The target was a TPR repeat-containing protein from Desulfobulbaceae, or possibly one domain of it: MSTDIDQEQQQPKSQAQQDYEEGLEKMKNKALPLAAAAFHNALLGFEEAGDEAGVARAVTKLAEICLLREEYPKALEHLQRALTICRAANDHLSATYLEKQLFYTNIALNNQERALNLGLDLLAAYQDYNNPAGAVEILEKLAEVYLAAGNREKAAECLRTAAGIHKSFKHQRAAQQMLDQAETLLRQS

The starting design was a 67-residue minibinder: MKKPSFPLLLDNVEKFEEDEVINILKAAAATDDKKVRKKAKKVLKKLIKRGAKNKKAVSEIAKALKK

This is the structural model for those sequences.
Amino acid sequence: MSTDIDQEQQQPKSQAQQDYEEGLEKMKNKALPLAAAAFHNALLGFEEAGDEAGVARAVTKLAEICLLREEYPKALEHLQRALTICRAANDHLSATYLEKQLFYTNIALNNQERALNLGLDLLAAYQDYNNPAGAVEILEKLAEVYLAAGNREKAAECLRTAAGIHKSFKHQRAAQQMLDQAETLLRQS
Amino acid sequence: MKKPSFPLLLDNVEKFEEDEVINILKAAAATDDKKVRKKAKKVLKKLIKRGAKNKKAVSEIAKALKK
Repeated sequence: MSTDIDQEQQQPKSQAQQDYEEGLEKMKNKALPLAAAAFHNALLGFEEAGDEAGVARAVTKLAEICLLREEYPKALEHLQRALTICRAANDHLSATYLEKQLFYTNIALNNQERALNLGLDLLAAYQDYNNPAGAVEILEKLAEVYLAAGNREKAAECLRTAAGIHKSFKHQRAAQQMLDQAETLLRQS
Repeated sequence: MKKPSFPLLLDNVEKFEEDEVINILKAAAATDDKKVRKKAKKVLKKLIKRGAKNKKAVSEIAKALKK
């Protein structure tokens, strides 16, 4: 049933979809505990119905709430579940978004090896999609991860790579700032 | 042309960069799958409501989705 996510606008809504929409409303009003309860109820209903797209939507919102509450291990669990579903559905844009959330969550948990692996995968994806802004963002964050791990050489390499991307778009001031940062890191090593 | 799928995008347009959304919308407009094109129209409307900066790309996508 490739269209289950796409159909809700024109038909009587399931209880699970109603609970999901309640969660969205509570989130908009910053009532996070009530939003989490509603999304959890939606998740249970989507699971019972075998609605994989609904499950991905619900756990993605639960992960967002977990991140706001700094409940990082629970956020990882939800994000990984959503990522598995989106990959199976060939939703590459959503998969990249979820991988980015996993990347930041592992950074917050100080899971440096997992964060580096996710960041390198994200960098490759942004290069394949020709998304230089995304690549620069990931490179800057990878530099922070390498620096926290004590690897000033790799941090400087990330900054120089980001500077090269800026130069190719004639962003000379941003490029020079990153080169200056990389030089400073190497002088301290 | 490979059929695009974007189950999270409609609920989360604000969380994606404009260029990322534009790229998936271009791929959707290139397919003949009417369900994908209908979903892409909804995503395009949300992108416009958010305030799309690349008005040329938005106009081209809108025209392509109408065929």

The site lay mostly on the target's helices, which presented nonpolar side chains (Leu24, Ala53, Ala56, Ile85, Cys86, Ala89, Leu93, Leu98, Ala133), polar ones (Tyr20, Thr60, Ser94, Tyr97) and charges (Arg57, Lys61, Glu64). Loops contributed Asp91 and Asn131. All structures and binding effects described here were computed, and none was measured. Each round mutated the working design, the best binder so far. Initially this was the starting design, which could not be placed reliably on the target, so its residues had no assignable contacts.

Round 1 combined Pro7Lys + Lys15Asn, in the binder's N-terminal loop and first helix. The pair was predicted to impair binding and was dropped. It moved a positive charge from helix to loop, but the placement remained uncertain and offered no explanation.

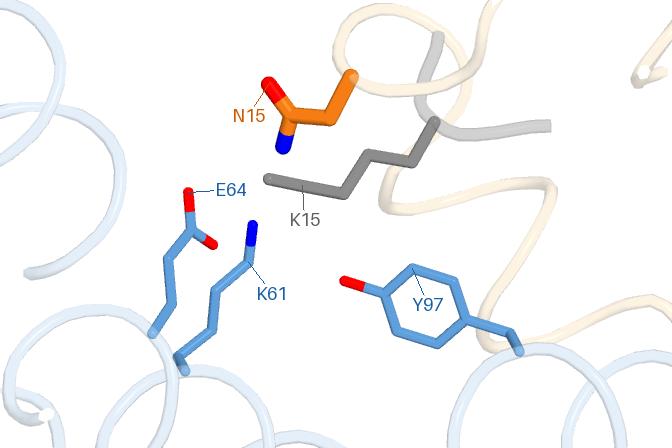
Lys15Asn near target Lys61, Glu64 and Tyr97, with the old side chain gray, the new one orange and target residues blue, as in all close-ups. These views use one predicted model apiece and draw its polar contacts as dashes; the text goes by what most predictions agree on, which may be fewer bonds.

Round 2 tried Pro7Glu + Lys39Arg, making the loop more acidic while keeping a positive charge in the third helix. Predicted binding was essentially unchanged. No dependable pose emerged, and the starting design was retained.

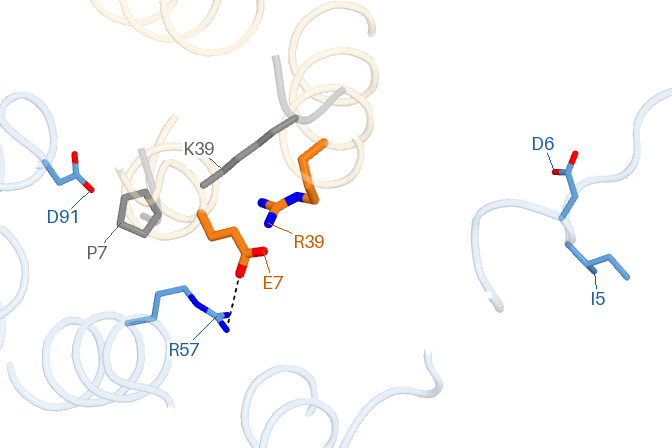
Pro7Glu + Lys39Arg with target Ile5, Asp6, Arg57 and Asp91.

In round 3, Pro7Glu + Leu9Ser paired the same glutamate with a small polar residue in the first helix. This variant was expected to be a weaker binder and was discarded. Losing leucine's nonpolar bulk may have mattered, though no trustworthy contacts could confirm it.

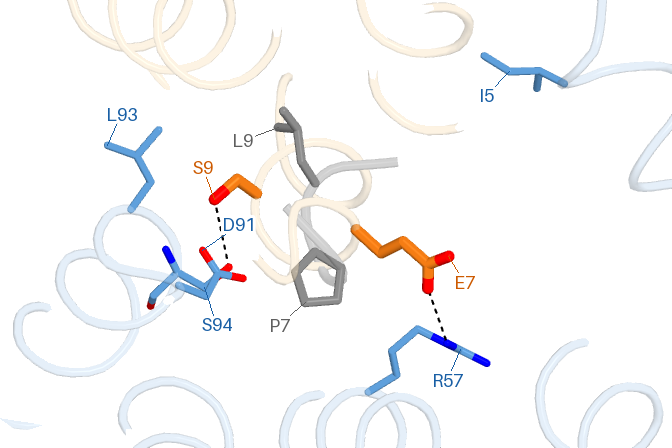
Pro7Glu + Leu9Ser with target Arg57, Asp91, Leu93 and Ser94.

Round 4 introduced Asp11Phe + Lys15Arg in the first helix, exchanging an acid for an aromatic ring and one base for another. The result was a predicted loss, again without a settled pose, and neither mutation was kept.

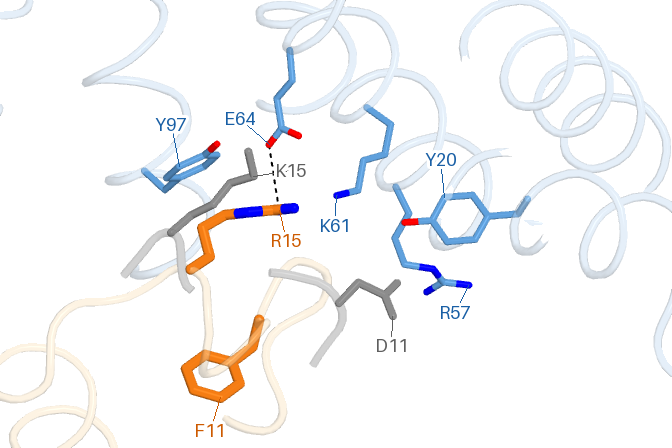
Asp11Phe + Lys15Arg with target Tyr20, Arg57, Lys61, Glu64 and Tyr97.

Ser5Gly + Leu9Met, in round 5, put more flexible residues into the loop and first helix. The modelled interaction got weaker, and the pair was set aside. Flexibility can make a bound shape costlier to adopt, but the binder's position was too uncertain to test that idea.

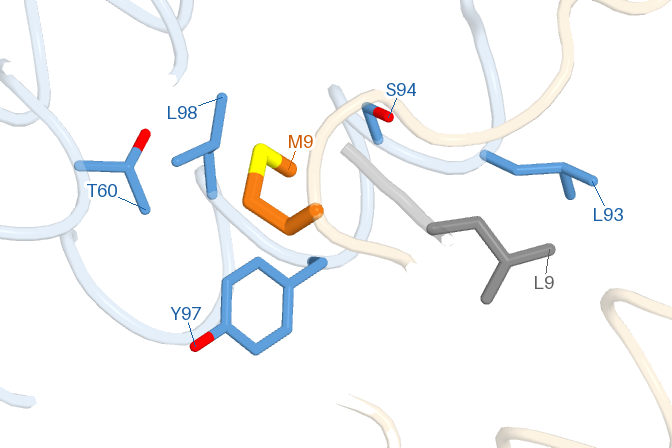
Leu9Met with target Thr60, Leu93, Ser94, Tyr97 and Leu98.

Round 6 used Pro7Asp + Asp11Glu, adding an acid to the loop and lengthening one in the first helix. Predicted binding stayed about level and the pose unresolved, so the working design stood.

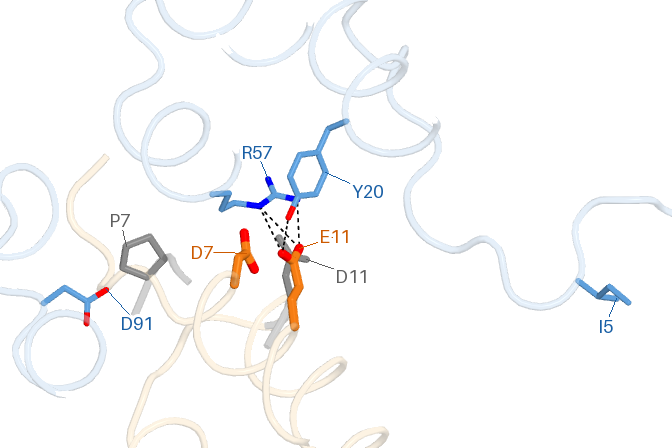
Pro7Asp + Asp11Glu with target Ile5, Tyr20, Arg57 and Asp91.

Round 7 placed aromatic rings in the loop and second helix through Ser5Phe + Glu20Phe. These were predicted to impair binding and were not adopted. The extra nonpolar surface found no reliable place on the target.

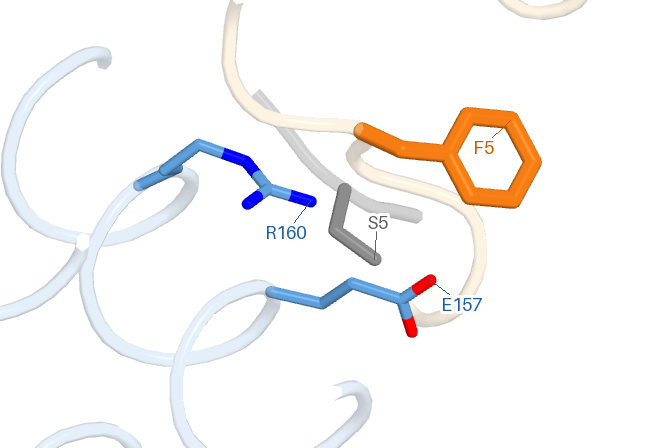
Ser5Phe near target Glu157 and Arg160, with the old binder laid onto the new pose.

In round 8, Lys2Arg + Asn23Asp conserved a positive charge near the N-terminus and added a negative one to the second helix. A predicted loss followed, with no credible interface to account for it, and both were dropped.

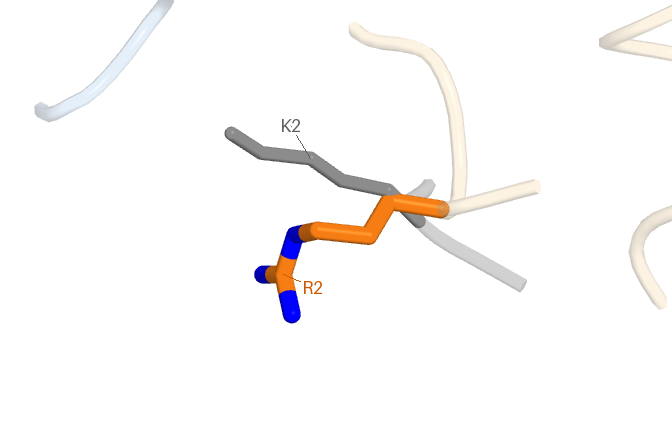
Lys2Arg with the old binder laid onto the new pose and no target residue close enough to draw.

Round 9, Phe6Asn + Asn23Ser, removed a ring from the loop and shortened a polar side chain in the second helix. The variant was expected to bind more weakly and was rejected. Its docking was too doubtful to implicate either mutation.

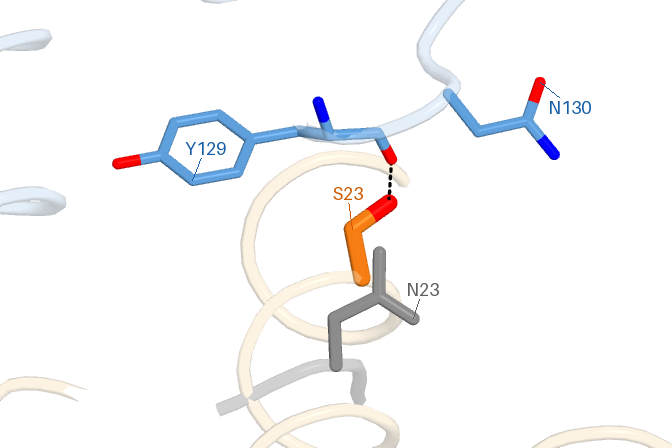
Asn23Ser with target Tyr129 and Asn130.

Round 10 reversed a charge in the second helix and added one to the fourth, with Lys26Glu + Ala62Lys. The modelled interaction weakened, for reasons the still undefined pose did not reveal, and the working design was unchanged.

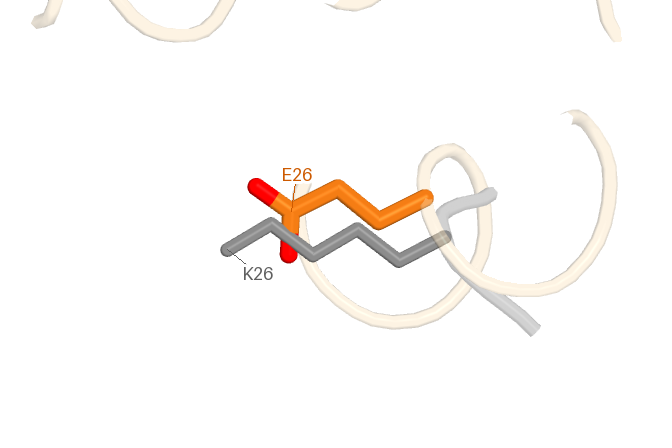
Lys26Glu, with no target residue close enough to draw.

Leu8Phe + Asp11Gln, in round 11, enlarged a nonpolar loop residue and neutralized an acid in the first helix. The pair was predicted to impair binding and was abandoned. No firm contacts showed whether size or charge was responsible.

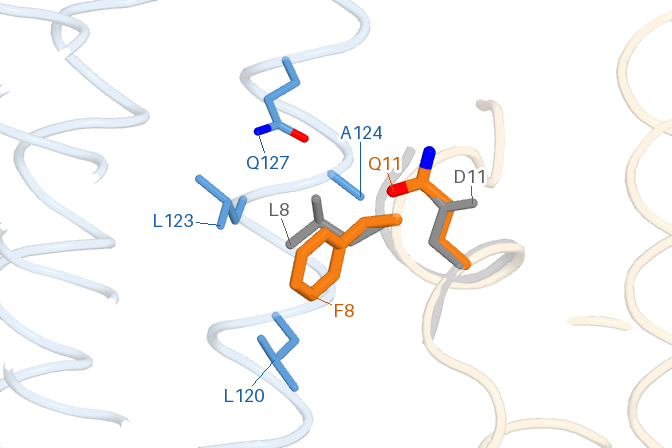
Leu8Phe + Asp11Gln near target Leu120, Leu123, Ala124 and Gln127, with the old binder laid onto the new pose.

Round 12 changed adjacent loop residues with Pro7Lys + Leu8Tyr. This too gave a predicted loss without a reliable pose, and was not kept. Both aromatic replacements of Leu8 had now accompanied losses, hinting that a ring suited the position poorly, although neither was tested alone.

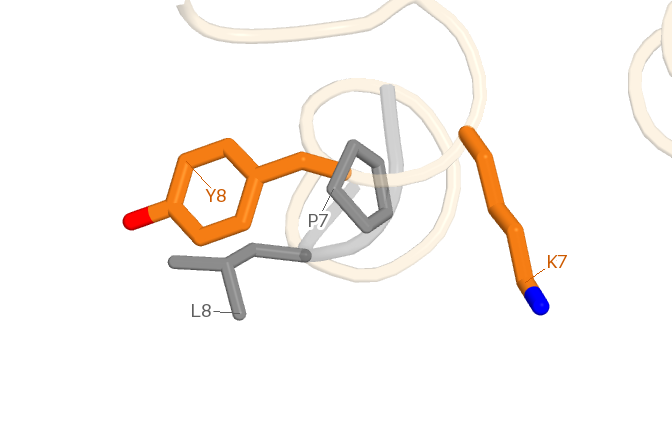
Pro7Lys + Leu8Tyr with the old binder laid onto the new pose and no target residue close enough to draw.

Round 13 made Asp19Asn + Val21Ile in the second helix, where neither original residue had a known partner. The pair was predicted to improve binding and became the working design. The binder could now be placed on the target, yet Asn19 only grazed target Asn130 and Ile21 made no lasting contact. Removing a charge or filling out the binder's own packing may have helped indirectly, but the contacts did not explain the gain.

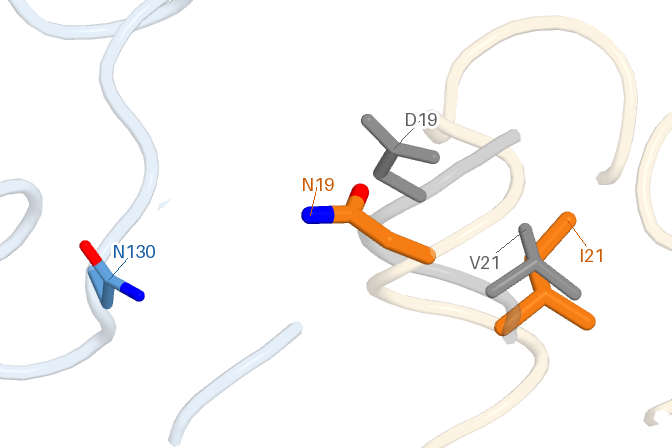
Asp19Asn + Val21Ile with target Asn130.

Round 14 applied Pro7Leu + Lys39Thr. In the working design, Pro7 lay against target Ala53 and Asp91, while Lys39, in the third helix, had no consistent target contact. The outcome was a large predicted gain, and both mutations were carried forward. Leu7 still rested on Ala53 and now made a backbone hydrogen bond to Asp91, whereas Thr39 remained unengaged. As the pose shifted, binder Ser5 came against target Asp91 and binder Leu8 formed a backbone hydrogen bond to target Ser94, while binder Asp11 lost a salt bridge to target Arg57.

Proline lacks the backbone NH that leucine can donate, which may have let the loop seat more closely. Lysine, glutamate and aspartate also have that NH and had brought no predicted gain in earlier pairs, so a nonpolar side chain or the round 13 mutations may also have been needed. A contribution from Lys39Thr could not be excluded.

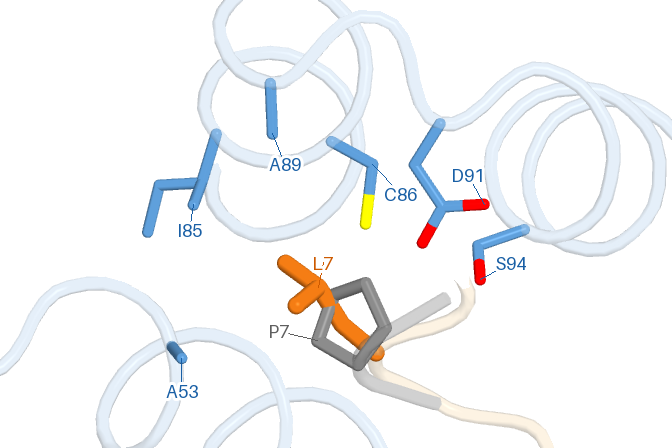
Pro7Leu with target Ala53, Ile85, Cys86, Ala89, Asp91 and Ser94.

Round 15 restored two original residues with Leu7Pro + Asn19Asp. Leu7 had contacted target Ala53 and hydrogen-bonded to Asp91, while Asn19 had no persistent partner. The modelled interaction got much weaker, and the working design was retained. The variant no longer had a reliable pose. Losing the backbone bond was a plausible cause, but Pro7 had allowed a pose in round 13, so the restored charge at position 19 may also have mattered.

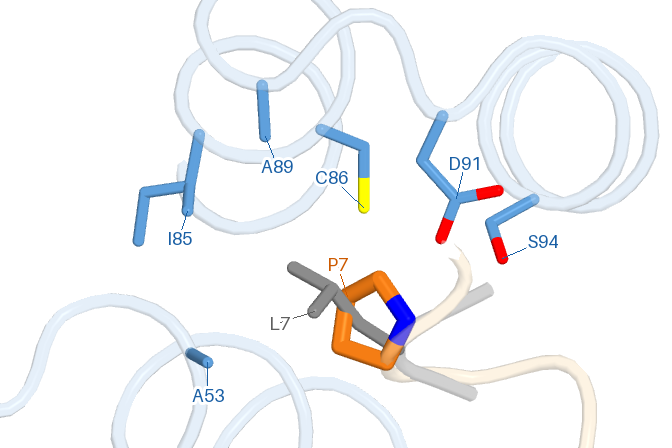
Leu7Pro with target Ala53, Ile85, Cys86, Ala89, Asp91 and Ser94.

Round 16 tested Ser5Asn + Glu20Phe. Ser5 had leaned on target Asp91, and Glu20 had lain against target Leu93 and hydrogen-bonded to Asn131. The variant was expected to be a far weaker binder and was discarded. Asn5 kept the Asp91 contact and added a hydrogen bond to the backbone of target Ala89. Phe20 touched target Leu93, Tyr126, Tyr129 and Asn131, but could not make the hydrogen bond. Elsewhere, binder Glu17 approached the like-charged target Glu137, and binder Lys15 lost its hydrogen bond to target Tyr97. The broader packing apparently did not repay the lost polar bonds and the repulsion.

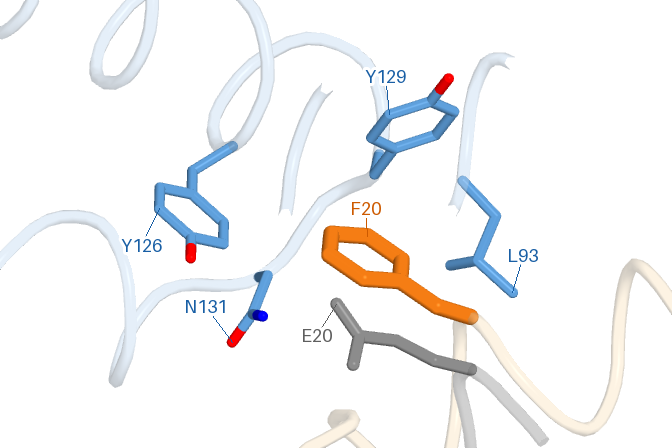
Glu20Phe with target Leu93, Tyr126, Tyr129 and Asn131.

Round 17 brought Ser5Pro + Lys15Asn. Ser5 had contacted target Asp91, while Lys15 formed a salt bridge with target Glu64 and both rested on and hydrogen-bonded to Tyr97. There was a large predicted loss, and neither mutation was kept. The pose moved, with Pro5 still against Asp91 and Asn15 preserving the Tyr97 interactions but not the salt bridge. A shorter, neutral side chain probably served Glu64 poorly, though proline's constraint on the loop may have contributed.

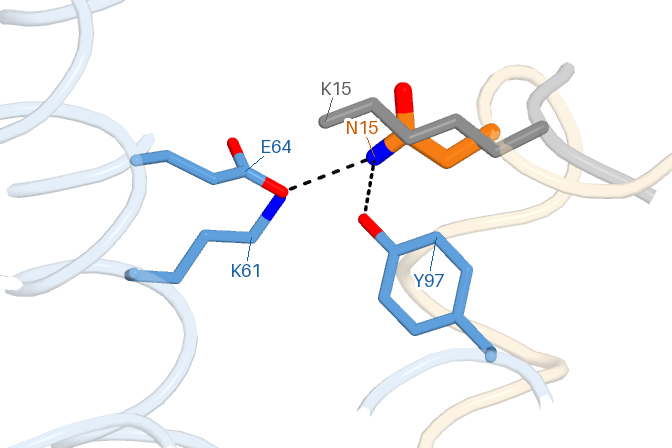
Lys15Asn with target Lys61, Glu64 and Tyr97.

The best design was that of round 14, carrying Pro7Leu + Asp19Asn + Val21Ile + Lys39Thr. It had a confidently modelled interface and was expected to be a far stronger binder than the start: MKKPSFLLLLDNVEKFEENEIINILKAAAATDDKKVRKTAKKVLKKLIKRGAKNKKAVSEIAKALKK

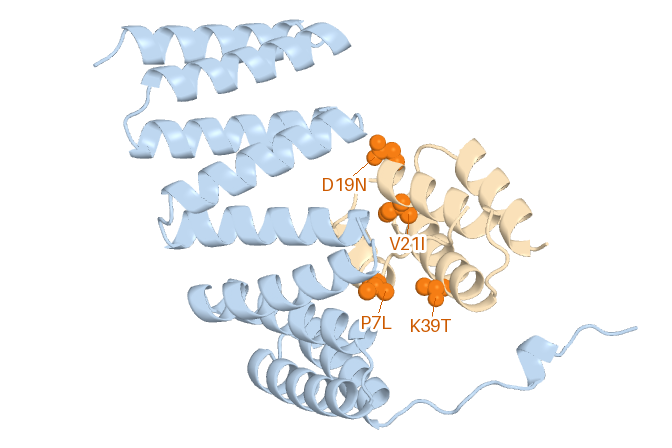
The final complex, with the target pale blue, the binder pale orange and side chains that differ from the start as orange spheres.

For this target, the predictions favored a binder loop combining nonpolar packing with backbone hydrogen bonds. Leu7 lay on target Ala53 and bonded to Asp91, beside a small Ser5. Leu8 bonded to target Ser94 and nestled among Ala56, Arg57, Thr60, Cys86 and Leu98. Further along, binder Phe16 covered target Leu93 and Tyr97, and binder Ile24 also met Leu93. Polar side chains completed the modelled interface: binder Asp11 bonded to target Tyr20, Asp11 and Asn12 to target Lys61, Lys15 to target Glu64 and Tyr97, and Glu20 to target Asn131. Neutral Asn19 and Ile21 belonged to the favored design without holding the target directly, as did Thr39.

Because every round changed a pair of residues, the cautions remained inferences. The predictions argued against proline at binder position 7, aromatic rings at 8 or 20, replacing Ser5 or Lys15, restoring the acid at 19, and bringing an acidic side chain near target Glu137.